User: How does this starting minibinder sit on its target, the small ribosomal subunit protein uS15 from Dictyostelium discoideum?

Target: GRMHSNGKGISGSSLPYNRKPHAWTKPTASEVCETVCKLAKRGYTPSKIGSSLRDSLGVAQVKNVTGSKILRILKVNGLAPTIPEDLYHLIKKAVTINKHLQRARKDYDGKFHLRLVESRIHRLTRPYRKNGTLAPNWKYESNNASTLVA

Starting design: PSILEIMARIILKLVSKVDRAKVRLAELDASDDDNQEEKEDNRDVIAIIIQMIAELIKEYEAEAGGKHQAELRRYRSLLRRVSQ

Backbone model:
């Protein structure tokens, strides 16, 4: 008996036993897109997806195979992060410092560090609002930042 | 070290950071035109640190409880200087 019998006997495993691997065959656009989405569902960032595709499939530039950049593919499939990964990292750092300061209220070096990170967040968000990556009215607020990176 | 000694060290450290940022800003003003983002960064650092110095002086005064008035006058003078 087959687990989860599919009626045709051997699902997926019924492929010709002696089929050669795809070692010489460049992946199709469909195969690359599927892999991009699969890695994104595992939590990979767009830059990590690109590195993984180069390492495992030999795809140097996803755009050349699919006609679309990795982030575009993720947007079409509803898997794109709402916040760019560099901005996400800065916000996460600010949230971590804020939590530390709730316990260590007199850590003035920590307070300076937080304000500097927040300044970098504001500078980074300006071009993202301009080019449409973030909404024109998007705003970083320290009191609700933890919901952005939770 | 006491809390007042820690605050004093941080106040003087921050004053030094403002002085260094002002020197860097002056260097950028005298040099290549392609440095506007670095100039803006230095102005932000200066504004942030000046606000922190002001807050620390208030906390120092509250912690000192009316003592250390010569040191408070020194720190307020430093704040005035870096705020110009």
């Amino acid at each position: 008996g087959r687990m989860h019998s599919n009626g045709k006997g051997i699902s997926g495993s019924s492929l010709p036993y002696n089929r050669k691997p795809h070692a010489w065959t460049k992946p199709t656009a469909s195969e690359v897109c599927e892999t991009v989405c699969k890695l994104a569902k595992r939590g990979y960032t767009p830059s990590k997806i690109g590195s993984s595709l180069r390492d495992s499939l030999g795809v140097a530039q996803v755009k050349n195979v699919t006609g679309s950049k990795i982030l575009r593919i993720l947007k079409v499939n509803g898997l794109a992060p709402t916040i760019p990964e560099d901005l996400y990292h800065l916000i996460k750092k600010a949230v971590t410092i804020n939590k530390h300061l709730q316990r260590a209220r007199k850590d003035y070096d920590g307070k300076f560090h937080l304000r500097l990170v927040e300044s970098r967040i504001h500078r980074l968000t300006r071009p993202y609002r301009k080019n449409g990556t973030l909404a024109p009215n998007w705003k970083y607020e320290s009191n609700n930042a933890s919901t952005l990176v939770a | 070290p006491s809390i007042l000694e820690i605050m004093a060290r941080i106040i003087l450290k921050l004053v030094s950071k403002v002085d260094r940022a002002k020197v860097r800003l002056a260097e950028l003003d005298a040099s290549d035109d392609d440095n506007q983002e670095e100039k803006e960064d230095n102005r932000d650092v200066i504004a942030i640190i000046i606000q922190m110095i002001a807050e620390l002086i208030k906390e120092y005064e509250a912690e000192a409880g009316g003592k250390h008035q010569a040191e408070l006058r020194r720190y307020r003078s430093l704040l005035r200087r870096v705020s110009q």

Advisor: All structures and binding outcomes here are computed predictions, with nothing measured experimentally. The binder has 84 residues, so positions above 100 belong to the target.

Two binder helices lie against a mostly helical site. From helix 1, M7 and I10 touch target Y108, while K13 forms a salt bridge with D109. From helix 2, I48, I49, M52 and L56 cover target Y108, K111, F112 and R115. Acidic side chains on that helix pair with target R115, R123 and R126.

User: What happens with K17L and E59W?

Advisor: K17 on helix 1 grazes target F112, and E59 on helix 2 hydrogen-bonds to Y108. This candidate ranks far worse than the start. The model cannot place it reliably, so contacts cannot tell us which swap is responsible.

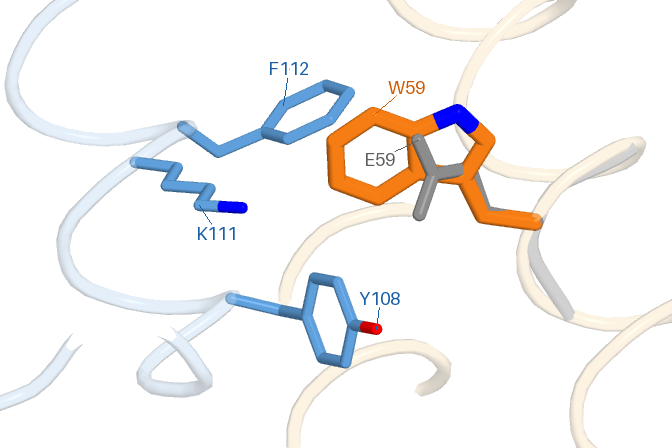
E59W near target Y108, K111 and F112, with the old binder overlaid on the new pose, the old side chain gray, the new one orange and target residues blue. Each close-up shows one of several predicted models, with close polar atoms joined by dashes; the text follows the consensus of the predictions, so the two can differ.

User: And I10V with E55D?

Advisor: I10 rests against target Y108, and E55 on helix 2 pairs with R115. Predicted binding is about the same, so the start stays. Both shorter residues keep their partners, probably because they keep their chemistry. Elsewhere, binder I6 reaches K106 and Y108, while D41 loses its salt bridge to R123.

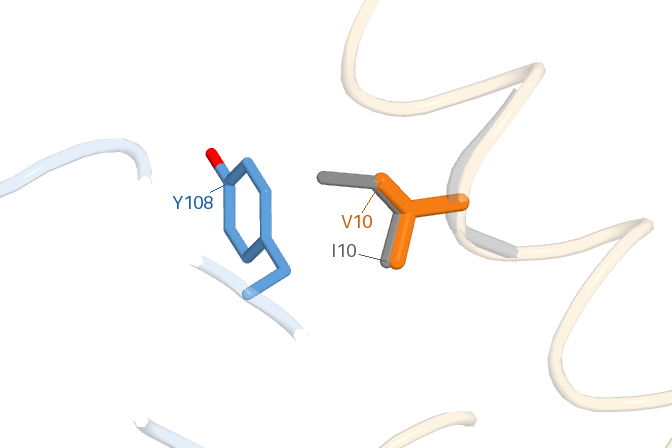
I10V beside target Y108, with the old binder overlaid on the new pose.

User: What about E40D?

Advisor: E40 on helix 2 forms a salt bridge with target R126. The swap is predicted to be tolerated, without a gain, and is not kept. D40 pairs with R123 instead, so one arginine may substitute for the other.

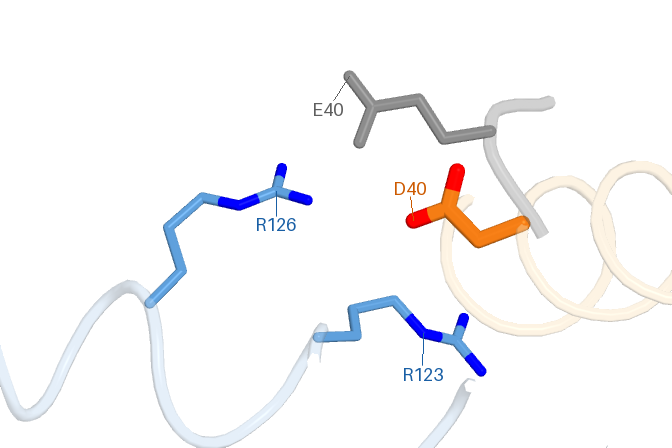
E40D with target R123 and R126.

User: How does I48W fare?

Advisor: I48 on helix 2 lies against target R115. The predicted loss is large, and the start remains the best design so far. No reliable pose emerges, though one plausible reason is that tryptophan's rigid double ring is too bulky for this spot.

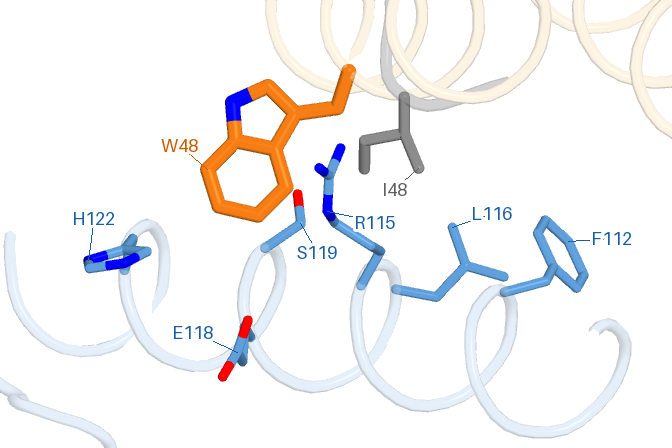
I48W among target F112, R115, L116, E118, S119 and H122.

User: What do D41E and E59D do together?

Advisor: On helix 2, D41 pairs with target R123, and E59 hydrogen-bonds to Y108. This candidate is predicted to bind more tightly and becomes the best design so far. E41 touches L116 and bridges to both R120 and R123, while D59 has no lasting target contact. The added charge pairing may help, but neither swap can be credited alone.

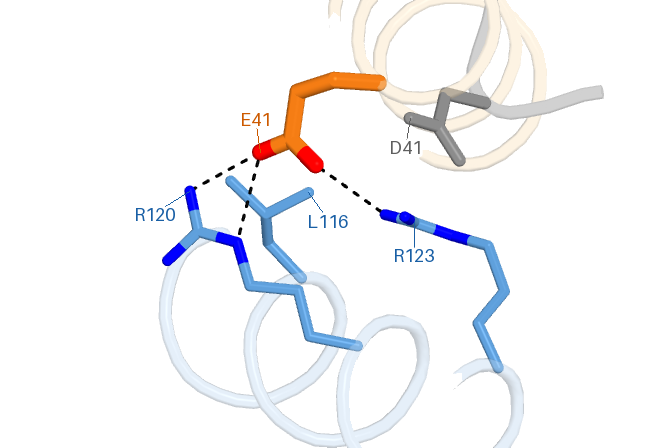
D41E with target L116, R120 and R123.

User: What if I49G is added to that design?

Advisor: I49 on helix 2 presses against target F112. The result is a large predicted gain, and the swap is carried forward. G49 hardly touches F112, but helix 1 makes new contacts: I6 with Y108, K13 with D109 and L14 with F112. Glycine usually costs helix stability, yet removing the side chain here may make room for the target's ring and let helix 1 settle closer.

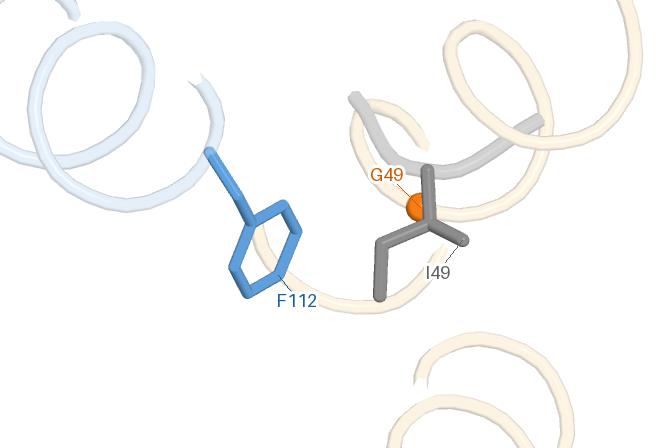
I49G beside target F112.

User: How about D29E?

Advisor: D29 on helix 1 has no stable contact with the target. The ranking hardly moves, and D29 stays. E29 also lacks a partner, which probably explains the indifference, although binder I6 picks up a contact with K106.

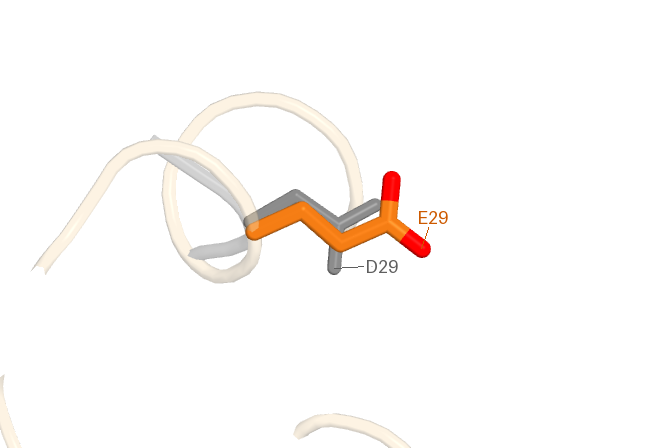
D29E, with no target residue near enough to draw.

User: What comes of L14K with K17F?

Advisor: Both helix 1 residues touch target F112 in the best design so far. The candidate is predicted to bind more weakly and is set aside. Both replacements still touch F112, and K14 adds a salt bridge to D109. However, packing is lost between I6 and Y108, K13 and D109, and V45 and L116, suggesting that the pair disturbs the wider fit.

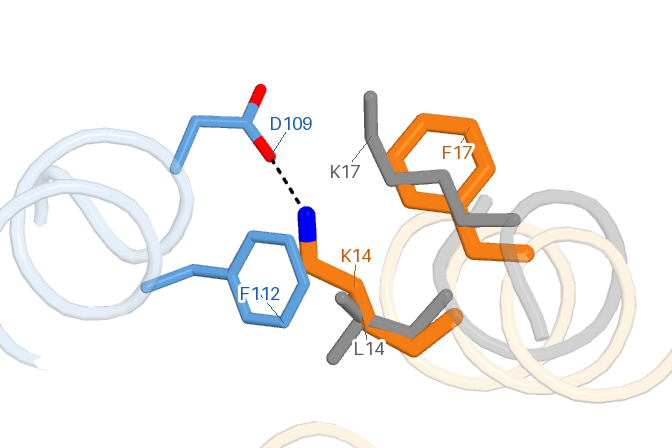
L14K and K17F with target D109 and F112.

User: And K17T with E41D?

Advisor: K17 touches target F112, while E41 pairs with R120 and R123. This candidate ranks about level and is not adopted. T17 still meets F112, and D41 holds both arginines, though binder E37 loses its bridge to R123. In this setting, the longer acid at 41 seems unnecessary.

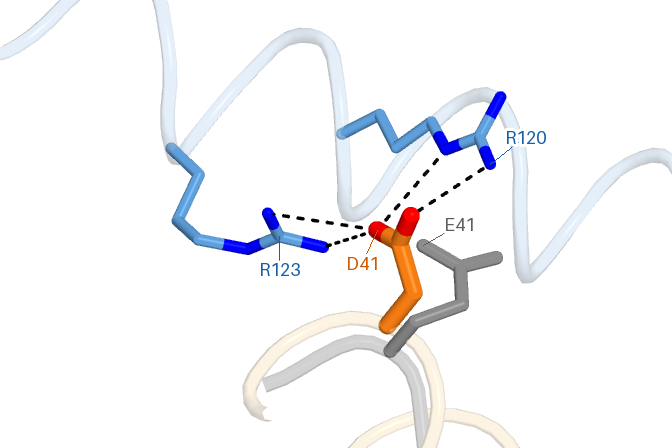
E41D with target R120 and R123.

User: What does I48L do?

Advisor: I48 now touches target F112, R115 and L116. Leucine is predicted to be tolerated, with no advantage, so isoleucine stays. L48 keeps R115 and L116 but loses F112. Being the same size as isoleucine, it probably fits where tryptophan does not.

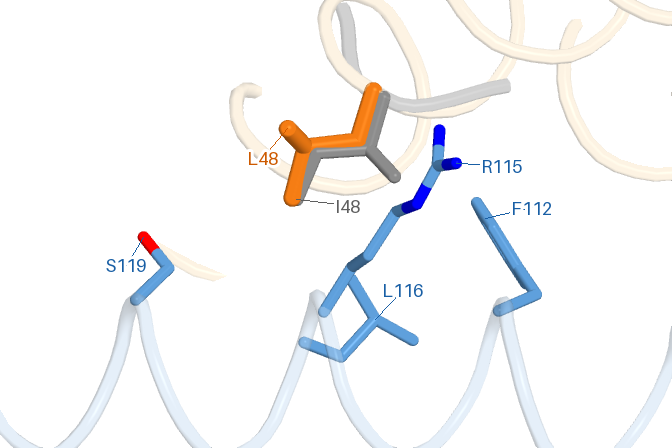
I48L among target F112, R115, L116 and S119.

User: What about D19E?

Advisor: D19 on helix 1 has no regular partner on the target. Predicted binding is essentially unchanged, and the swap is left out. E19 finds no partner either. Binder E40 replaces E37 in a salt bridge to R123, possibly an even trade.

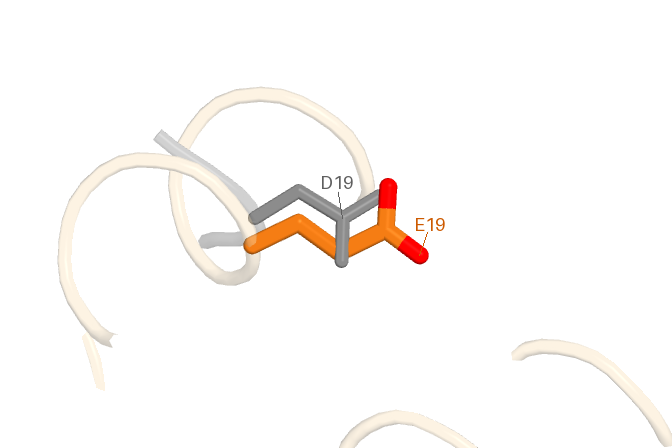
D19E, with no target residue within drawing range.

User: How do D33E and N35G fare?

Advisor: Both sit in a binder loop without persistent target contacts. The pair is predicted to be neutral and is not kept. The new residues also stay clear of the target. Packing of I6 on Y108 and K13 on D109 drops away at no evident cost.

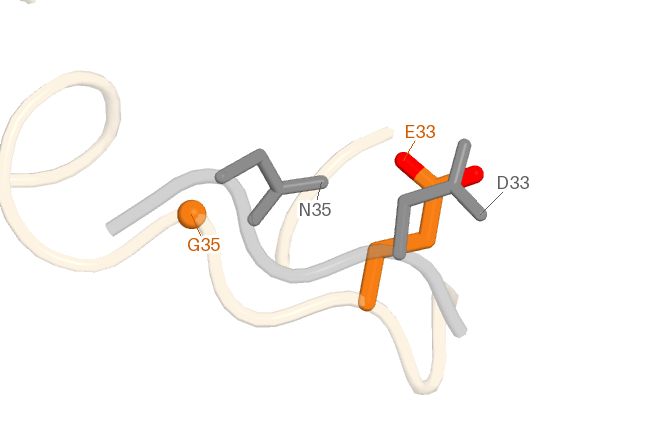
D33E and N35G, with no target residue close enough to show.

User: And E55N?

Advisor: E55 on helix 2 forms a salt bridge with target R115. By the model, this candidate is about as likely to bind, and E55 stays. The uncharged N55 makes no lasting contact, which suggests that this bridge contributes little.

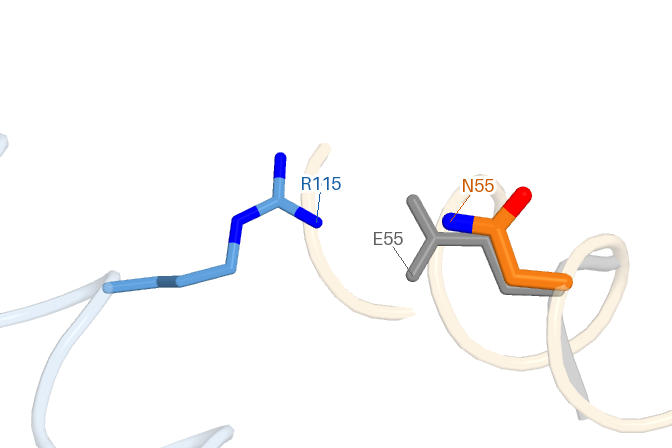
E55N near target R115.

User: What happens with I10A and V45I?

Advisor: I10 on helix 1 touches target Y108, and V45 on helix 2 touches L116. Together the swaps give a slight predicted gain, and both are carried forward. A10 still meets Y108, while I45 reaches F112 as well as L116. Its extra carbon may fill out the hydrophobic contact, but the two effects are not separated.

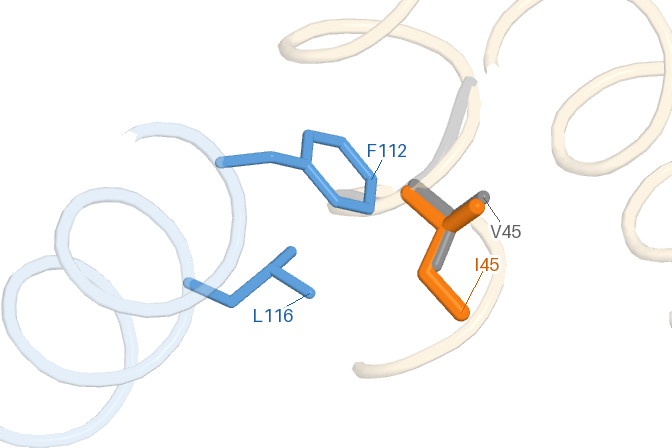
V45I with target F112 and L116.

User: How about I48M with M52A?

Advisor: On helix 2, I48 touches target F112, R115 and L116, while M52 spans Y108, K111, F112 and R115. The pair is predicted to be damaging and is dropped. M48 lies against R115, L116 and S119, and A52 retains only F112. Reduced cover over the aromatic patch is a likely cause, though either swap could contribute.

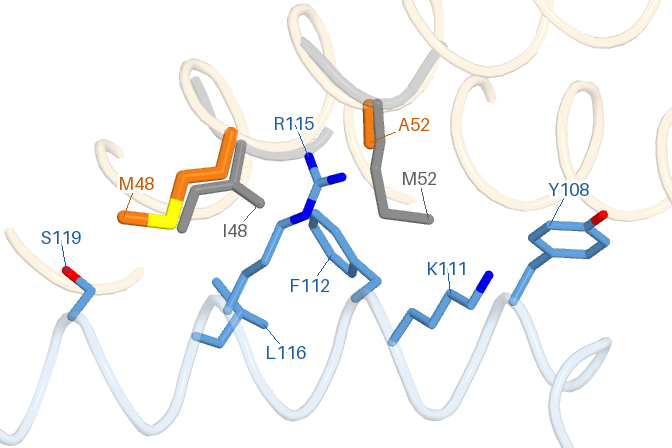
I48M and M52A with target Y108, K111, F112, R115, L116 and S119.

User: What do M7S and D44E do?

Advisor: M7 on helix 1 rests on target Y108, while D44 on helix 2 hydrogen-bonds to S119 and pairs with R123. The candidate ranks slightly worse and is not kept. E44 preserves both interactions, but S7 only brushes Y108, and binder M52 loses that ring too. Salt bridges also shift, with E37 gaining R120 and E41 losing R123. Thinner packing around Y108 may matter, but so may the longer acid.

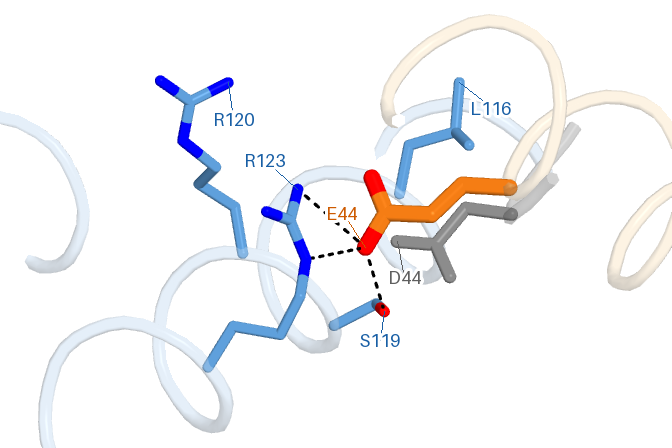
D44E with target L116, S119, R120 and R123.

User: And I3L with E40D?

Advisor: I3 on helix 1 touches K106 in a target loop, and E40 now lies against R123. There is no appreciable predicted change, so neither is adopted. Both replacements keep those contacts, as might be expected of such similar side chains.

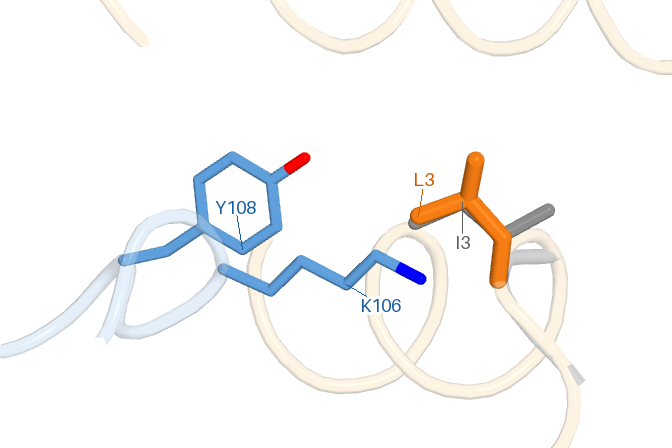
I3L, from the paired swap, with target K106 and Y108.

User: What about I3L alone?

Advisor: I3 again starts against target K106. The candidate ranks about the same, and I3 stays. L3 keeps the contact, so either side chain seems to fit. Binder M52 loses Y108 without an apparent penalty.

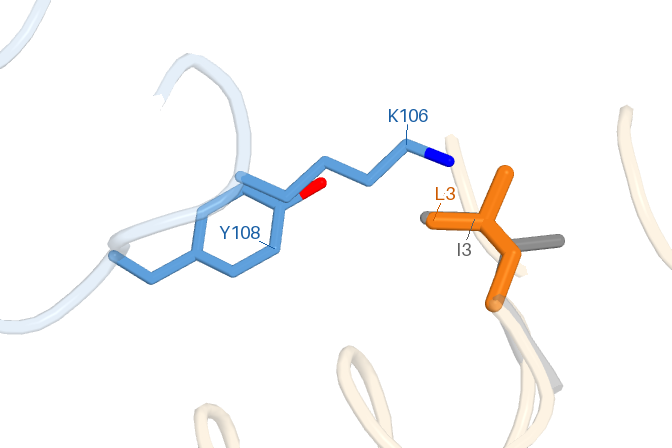
I3L alone, with target K106 and Y108.

User: How do M7Q and E41D fare?

Advisor: M7 touches target Y108, and E41 bridges to R120 and R123. The pair is predicted to be tolerated but does not displace the best design so far. D41 keeps both bridges, and Q7 still rests on Y108, perhaps because glutamine has a reach that serine lacks.

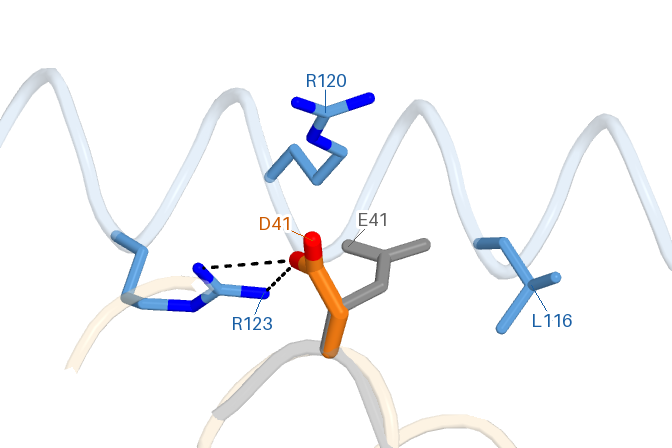
E41D with target L116, R120 and R123.

User: Which design comes out on top, and what does this target want?

Advisor: The best design carries I10A, D41E, V45I, I49G and E59D. It ranks far better than the start, and its interface is confidently predicted.

Final design: PSILEIMARAILKLVSKVDRAKVRLAELDASDDDNQEEKEENRDIIAIGIQMIAELIKDYEAEAGGKHQAELRRYRSLLRRVSQ

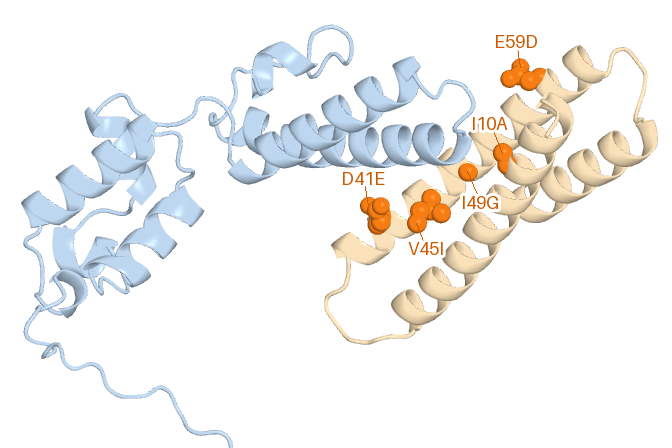
The whole final complex, with the target pale blue, the binder pale orange and side chains that differ from the start as orange spheres.

The predictions favor a close, mostly hydrophobic fit around target Y108, F112 and L116. Binder I6, M7, A10 and L56 meet Y108, L14 and K17 meet F112, I45 and I48 cover F112 and L116, and M52 spans both rings. Position 49 does far better as glycine than as isoleucine, the clearest gain from a single swap. Position 48 suits a medium aliphatic side chain, isoleucine or leucine, while position 7 accepts methionine or glutamine.

Beside that patch, the favored designs present acids to target R120 and R123 from positions 37, 41 and 44, with D44 also hydrogen-bonding to S119. Either acid appears acceptable at 41 in designs carrying G49. The bridge from E55 to R115 seems dispensable, and the swaps away from the interface bring no predicted benefit.

The predictions argue most clearly against tryptophan at 48. They also disfavor K17L with E59W, L14K with K17F, I48M with M52A and, slightly, M7S with D44E, although those warnings apply to the pairs rather than to either swap alone.